# Fitting a Minibinder to a Site of Mixed Charge

A protein surface that mixes acidic, basic and nonpolar side chains poses an awkward problem. Its charged groups give up water when covered and need suitably placed partners in return, while its nonpolar patches call for a close fit in shape. The target here, a DUF6985 domain-containing protein from Campylobacter, presents such a surface across its strands and loops.

Target sequence: MLKTINDSVFGEISYKHSWFKEDEVVFFGKLQKVKIKIKAFKGEEILQSQRDNYKIFKWFIQQNLSEIYKNLQEYCEKFYETNEKIEQILELTSIYFARDGSWGMLFESKYDVENGLAILFNNDSMIVNSQDVLL

The starting design is a helical minibinder of 84 residues: MSIREELEQTRKELKEAAKKTKDPGEKKALRVAEKAVSVVIESFGQPVDVKVENMRDRLINRAKKEKDNALIAKAASVVKKAHQ

Predicted structure:
């Protein structure tokens, strides 16, 4: 049976190798089911920075949609060498909250099935790369 | 057979199936499964971190999408056992 707690910000979450729960976010013009992943090793507490990022992550995504799309599109055009729209390439699956104050969005990728794709947010930056590189 | 031995055998089967498969989509799915199993083998006996857990999750999700592929389903099953 998974360890489950009721966090003051995240609500009900379960632990296996990180804290997780299901959530929904609007992206690519549709409501997307996502897995929330909150990085913690066993025995580590959830950080306030992780809670702070979760409080605002849906708002942040909506406020920065154009910039997020632009960064994802530029990566896909450069490294996948395609003009295809990113909603045809990427499937949003997870929102990840790291312990260093960064957080981001994890995608399955039609052109890089093995490595996937991620966009991470830290301070004022957006960094796009495969999940292998960024996680 | 130990869990580690099951992982190694499954990786070999995935590698061979990917070589023999003519369908490009199936080939890519088998390579993702092989990569996920490889990551789990490399981490065997060590604390699981978010990177390993993420690869496990991706394999499990792919097994749901590729429900007619018995080898991918087997790979997901063995990886789940390894993380018990």
């Amino acid at each position: 049976m998974l360890k489950t707690i009721n966090d003051s910000v995240f609500g009900e979450i379960s632990y296996k190798h990180s804290w997780f729960k299901e959530d929904e976010v609007v992206f690519f013009g549709k409501l997307q089911k996502v897995k929330i992943k909150i990085k913690a090793f066993k025995g580590e507490e959830i950080l306030q920075s992780q809670r702070d990022n979760y409080k605002i992550f849906k708002w942040f995504i909506q406020q920065n949609l154009s910039e997020i799309y632009k960064n994802l599109q530029e990566y896909c055009e450069k490294f996948y060498e395609t003009n295809e729209k990113i909603e045809q390439i990427l499937e949003l699956t997870s929102i990840y909250f790291a312990r260093d104050g960064s957080w981001g969005m994890l995608f399955e990728s039609k052109y890089d099935v093995e490595n996937g794709l991620a966009i991470l947010f830290n301070n004022d930056s957006m960094i796009v790369n495969s999940q292998d590189v960024l996680l | 057979m130990s869990i580690r031995e099951e992982l190694e055998q499954t990786r070999k089967e995935l590698k061979e199936a990917a070589k023999k498969t003519k369908d490009p989509g199936e080939k890519k799915a088998l390579r993702v499964a092989e990569k996920a199993v490889s990551v789990v083998i490399e981490s065997f006996g060590q604390p699981v971190d978010v990177k390993v857990e993420n690869m496990r999750d991706r394999l499990i999700n792919r097994a749901k999408k590729e429900k007619d592929n018995a080898l991918i389903a087997k790979a997901a099953s063995v990886v789940k056992k390894a993380h018990q």

All structures and binding effects described here come from computation, not from measurement. Each mutant carries one replacement in the binder and is compared with the reference, the best design so far, which is initially the starting design.

## E53N

Under E53N, the interface with the target is predicted to become weaker. Binder E53, in helix 3, rests against target H17 and hydrogen-bonds to target S18. Asparagine is shorter and uncharged, so it may fail to reach these partners, although the mutant cannot be placed reliably enough to tell. The reference keeps E53.

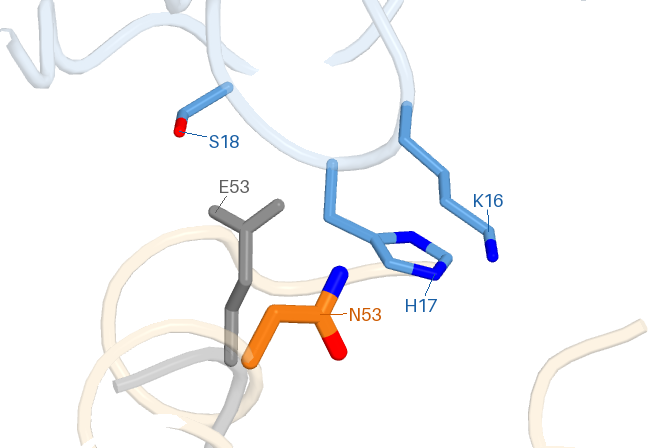
E53N laid onto the earlier design's pose, with the old side chain gray, the new one orange and target K16, H17 and S18 blue. The close-ups each come from a single predicted structure, whose polar contacts are dashed; the description keeps to bonds found in a majority of the models.

## K65R

The K65R mutant shows reduced predicted binding. Binder K65, farther along helix 3, forms a salt bridge with target E91. Arginine preserves the charge but carries it on a broad, flat group. The mutant has no dependable bound structure, so a poor geometric fit is only a possible explanation. K65 stays.

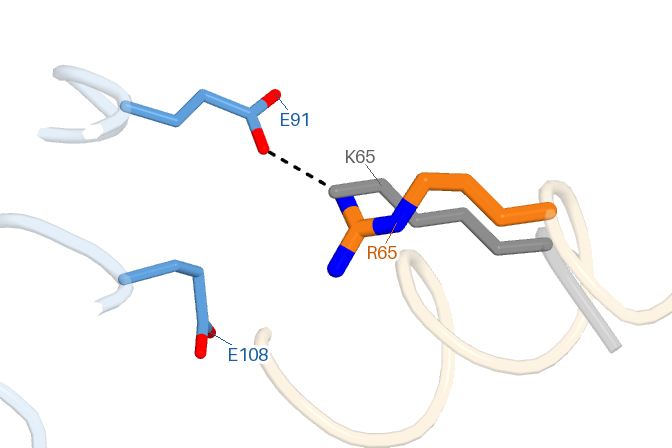
K65R with target E91 and E108.

## K35F

The likely effect of K35F is that modelled binding gets weaker. Binder K35, in helix 2, lies against target E114, hydrogen-bonds to target N115 and forms a salt bridge with target D132. Phenylalanine offers neither a charge nor a side-chain donor, which plausibly explains the loss, though the mutant's position on the target is uncertain. The reference is unchanged.

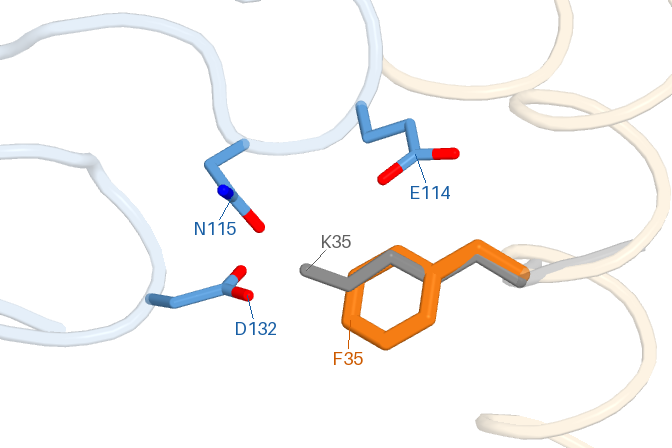
K35F laid onto the earlier design's pose, with target E114, N115 and D132.

## K35L

Set against the reference, K35L is computed to be worse, and no clear binding arrangement emerges. Leucine is smaller than phenylalanine and could imitate the hydrocarbon stem of lysine, but it cannot bond with target N115 or D132. Ring bulk alone therefore seems unlikely to explain the preceding result. Leucine is not adopted.

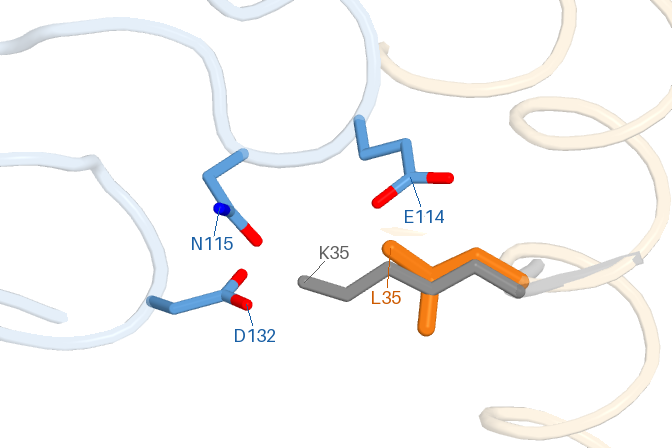
K35L superimposed on the earlier design's pose, beside target E114, N115 and D132.

## K35D

Should K35D be made, recognition of the target is expected to deteriorate. Aspartate is polar, but it would put a negative charge where lysine meets the acidic target residues E114 and D132. Repulsion is a reasonable inference, though there is no trustworthy model of the complex to confirm it. The binder retains K35.

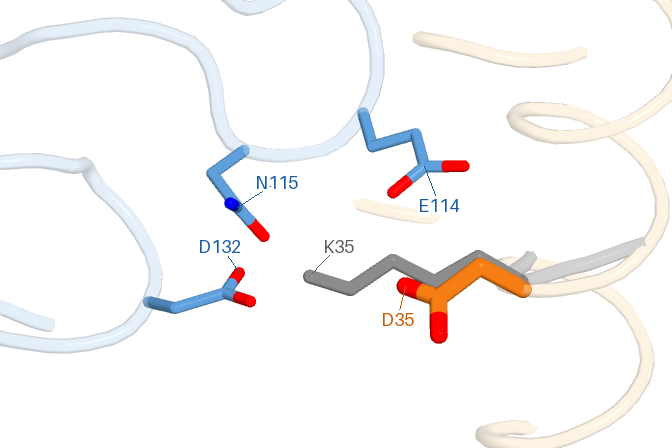
K35D laid onto the earlier design's pose, near target E114, N115 and D132.

## R58K

In a comparison of R58K with the reference, the mutant is predicted to bind more weakly. Binder R58, in helix 3, packs against target E108, forms a salt bridge with it, and hydrogen-bonds to the backbone of target V113 and E114. Lysine keeps the charge, but its compact amino group probably cannot span these partners as arginine does. Its own contacts remain unresolved, and R58 stays.

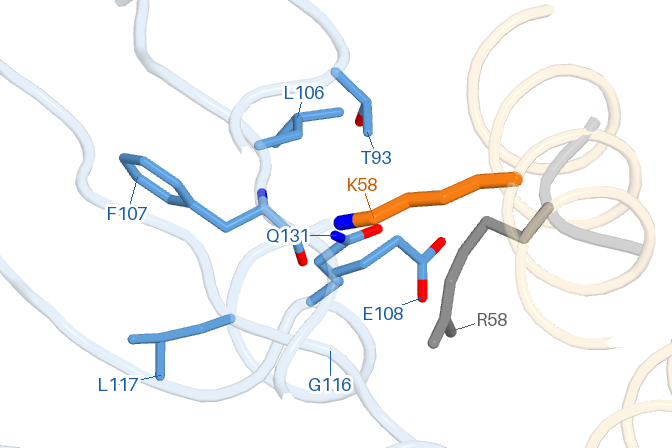
R58K laid onto the earlier design's pose, among target T93, L106, F107, E108, G116, L117 and Q131.

## K35N

With K35N, the modelled interface becomes weaker, and the binder's placement is doubtful. Asparagine can form hydrogen bonds and would not repel target D132, but it is short and neutral. Together with the other replacements at this position, it suggests that polarity cannot substitute for the reach and positive charge of lysine. The reference stands.

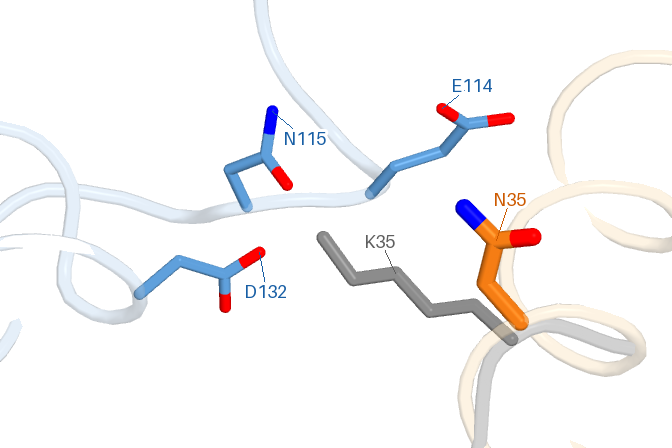
K35N superimposed on the earlier design's pose, with target E114, N115 and D132.

## K51T

The K51T mutant displays reduced binding in the prediction. Binder K51, early in helix 3, leans on target D132 without forming a salt bridge. Threonine may lose that contact and the general attraction to an acidic neighbor, and its branched side chain is less suited to a helix. The mutant complex is too uncertain to separate these possibilities. K51 is kept.

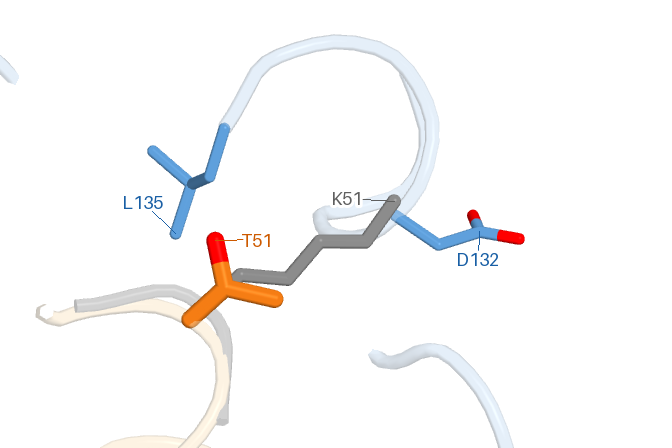
K51T with target D132 and L135.

## K65S

The expected effect of K65S is weaker binding. Serine is probably too short to replace lysine opposite target E91 and has no charge for a salt bridge, and the mutant finds no convincing position on the target. Since arginine also fares worse, both charge and shape may matter here. The starting design remains the reference.

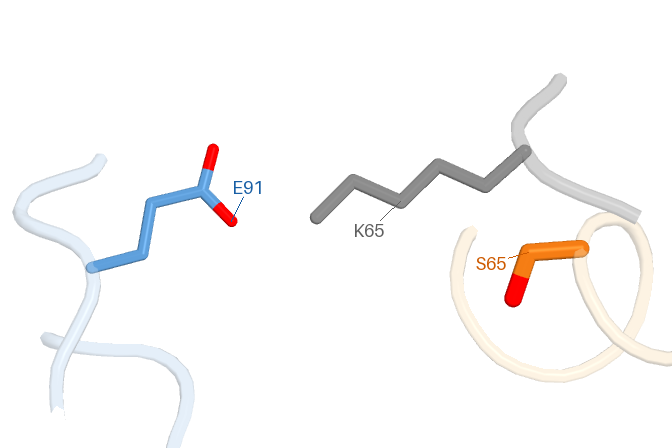
K65S with target E91.

## D57Q

Against the reference, D57Q is computed to be worse. Binder D57, in helix 3, forms salt bridges with K35 and K37 of the target. Neutral glutamine cannot balance these neighboring positive charges, which may account for the result, although the mutant's bound structure is unsettled. D57 is retained.

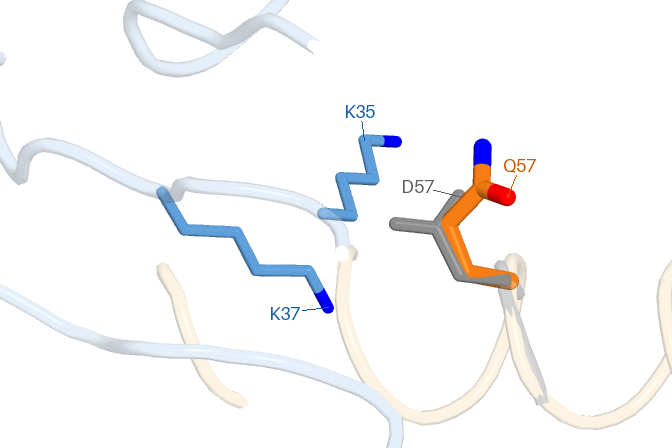
D57Q laid onto the earlier design's pose, with target K35 and K37.

## Q84D

Should Q84D be made, recognition of the target is predicted to improve. Binder Q84, the last residue of the chain, makes no lasting contact with the target, whereas D84 forms a salt bridge with target K16. That lysine also lies near the positive binder R56, so an added acid may ease an unfavorable pairing of charges.

Elsewhere, binder V50 gains packing against target S18 and K37, and binder E53 gains a salt bridge with the target's own K35. The Q84D mutant becomes the reference.

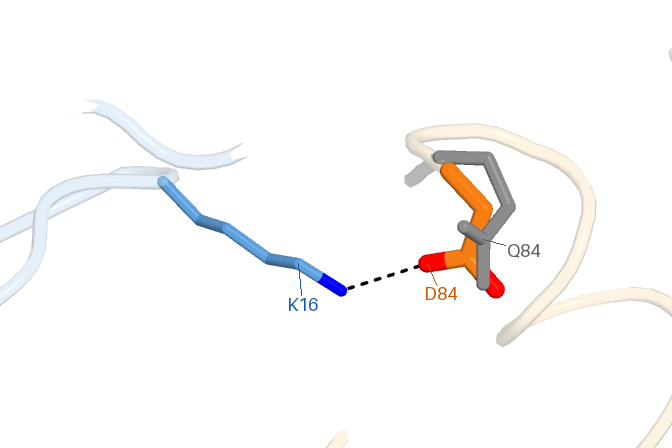
Q84D with target K16, the old binder laid onto the new pose.

## V52T

The V52T mutant and the reference are expected to bind about equally well. In the reference, binder V52 of helix 3 touches target H17. Threonine has a similar shape but exchanges a methyl group for a hydroxyl, and it does not maintain this contact. Binder V50 trades packing against target S18 and K37 for target L135, and binder D49 parts from target F41. The contacts do not explain why these losses cost so little. V52 stays.

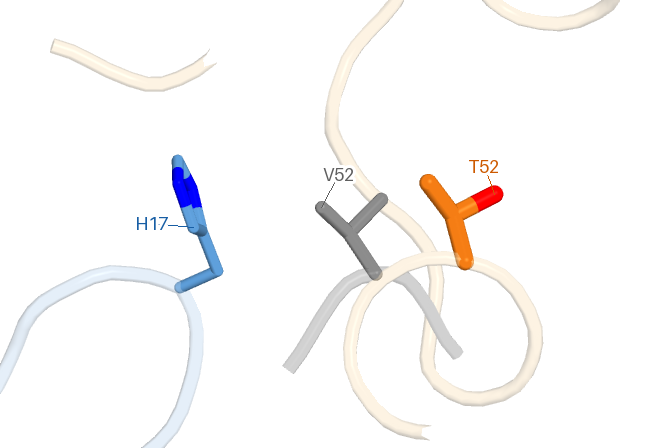
V52T with target H17.

## H83L

Under H83L, the modelled interface becomes stronger. Binder H83, in helix 4, rests against target H17, while L83 engages the same residue through a backbone hydrogen bond. A leucine side chain cannot make that bond itself, so it may help by settling the end of the helix in a suitable position.

Binder R31 also gains a salt bridge with target E114, while binder E53 loses its bridge to target K35 and binder D57 its packing against target K37. H83L joins Q84D in the reference.

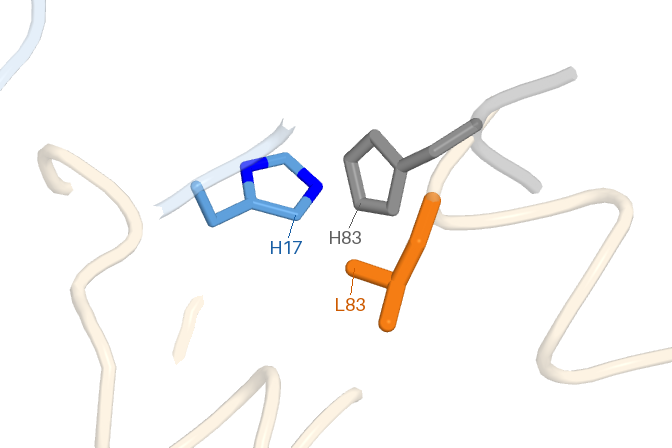
H83L with target H17.

## K35F alongside H83L and Q84D

Made in the current reference, the K35F mutant shows greatly reduced predicted binding. Binder K35 still lies against target E114 and bonds with target N115 and D132, and with phenylalanine there is again no reliable bound arrangement. The replacements at the chain's end evidently do not make this lysine dispensable, and it is kept.

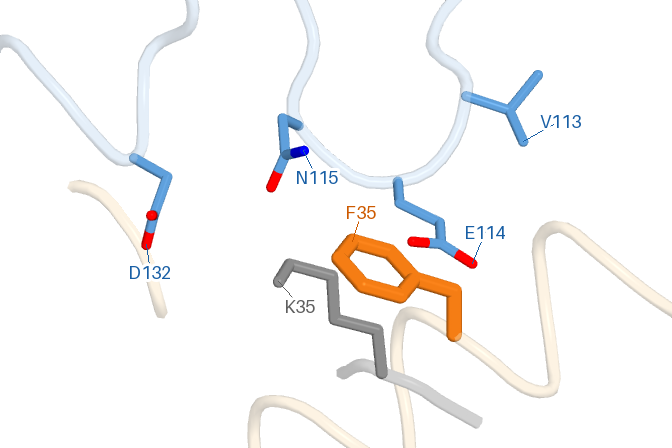
K35F with target V113, E114, N115 and D132.

## D49W

The likely effect of D49W is that computed binding gets much weaker. Binder D49, in the loop before helix 3, sits against target F41. An aromatic neighbor might seem to invite tryptophan, but the large ring may not fit, and aspartate often stabilizes the start of a helix by capping it. Neither explanation can be checked, because the mutant cannot be positioned with confidence. The reference keeps D49.

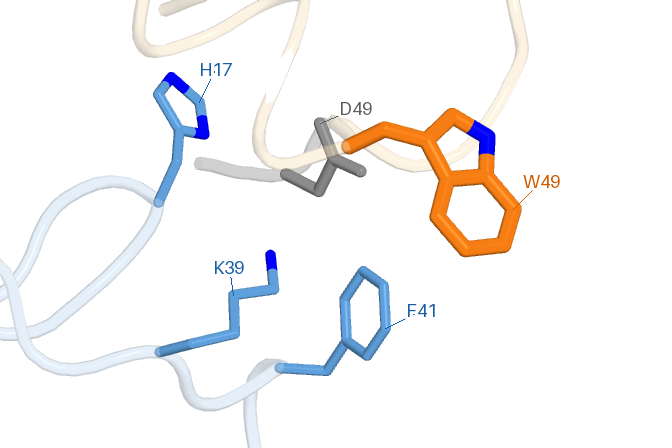
D49W with target H17, K39 and F41.

## V32L

Compared with the reference, V32L is predicted to be far better. Binder V32, in helix 2, touches only target V113 in this reference, whereas L32 reaches both V113 and E114. Leucine is longer and favors a helix more than valine does, so it probably fills the space against this target loop while steadying its own helix.

Nearby, binder K35 takes over from binder R31 as the salt-bridge partner of target E114, and binder R62 comes to rest on target V113. V32L is carried forward with H83L and Q84D.

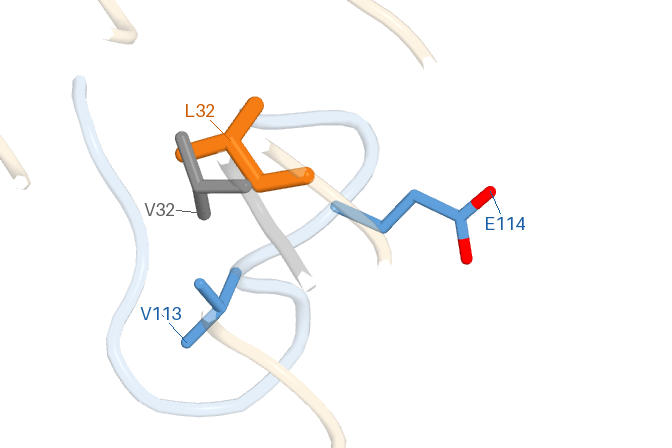
V32L with target V113 and E114.

## V48E

Should V48E be made, recognition of the target is expected to continue essentially unaltered. Binder V48, in a loop, contacts target H17. Glutamate keeps that contact, adds a hydrogen bond to H17 and extends to target Y15 and K42. Meanwhile binder K35 exchanges its salt bridge with target E114 for a hydrogen bond to that residue's backbone, and binder P47 leaves target F41. These losses, or the cost of stripping water from glutamate, may offset the gains. V48 remains.

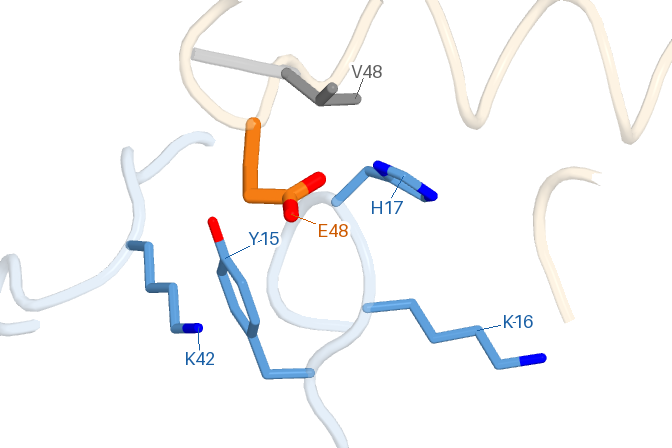
V48E with target Y15, K16, H17 and K42.

## N54D

Relative to the reference, the N54D mutant is modelled to bind far more weakly. Binder N54, in helix 3, hydrogen-bonds to target K37 and Q131 and lies against target L135. Aspartate forms a salt bridge with K37 but loses the other partners. It has almost the same shape as asparagine, so the likely difficulty is its charge or its lack of a side-chain donor.

The disturbance spreads: binder R58 loses its packing and salt bridge with target E108, and binder K35 its bridge to target E114. New contacts from binder N61 and R62 to target E108, and from R58 to target N115, apparently do not compensate. N54 is kept.

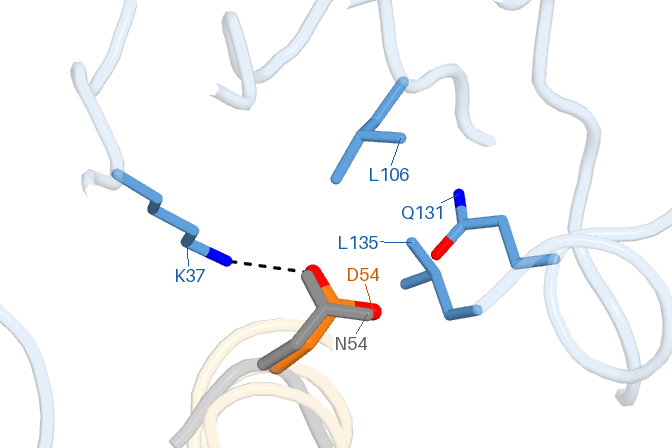
N54D with target K37, L106, Q131 and L135.

## The design with V32L, H83L and Q84D

The best design overall carries V32L, H83L and Q84D. It is predicted to bind far better than the starting design, and its interface is modelled with confidence.

Final sequence: MSIREELEQTRKELKEAAKKTKDPGEKKALRLAEKAVSVVIESFGQPVDVKVENMRDRLINRAKKEKDNALIAKAASVVKKALD

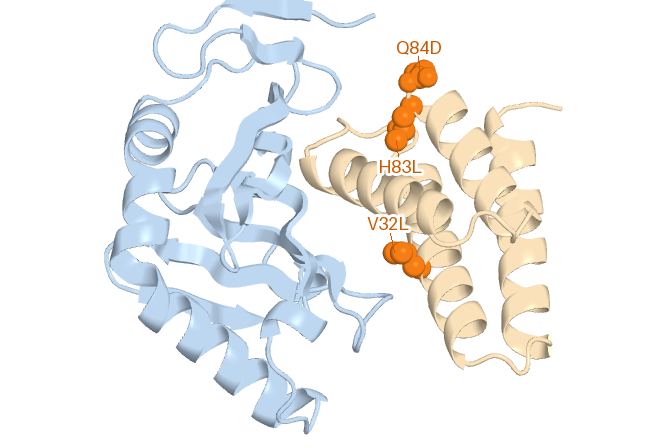
The whole final complex, with the target pale blue, the binder pale orange and the side chains of V32L, H83L and Q84D as orange spheres.

## What this target wants from a binder

The predictions favor a binder whose helices 2 and 3 answer the target's charges patch by patch. On the acidic side, they favor lysine at binder position 35 for target E114, N115 and D132, arginine at 58 for target E108 and the adjoining loop backbone, lysine at 65 for target E91, and lysine over threonine at 51. On the basic side, they favor the binder acids E53 and D57 near target K35 and K37, and D84 opposite target K16. Between these patches, the neutral amide of binder N54 suits target K37, Q131 and L135.

Moderately sized nonpolar side chains complete the modelled fit: binder L32 against target V113 and E114, binder V50 against target K37, K39 and Y96, and binder L83 beside target H17. Binder positions 48 and 52 accept the polar replacements tried, without benefit. The predictions argue against removing or reversing the charge at binder position 35, neutralizing 53, 57 or 65, and placing an acid at 54 or tryptophan at 49. Even exchanges between lysine and arginine at 58 and 65 are disfavored, which suggests that each charge needs the proper reach and shape as well as the proper sign.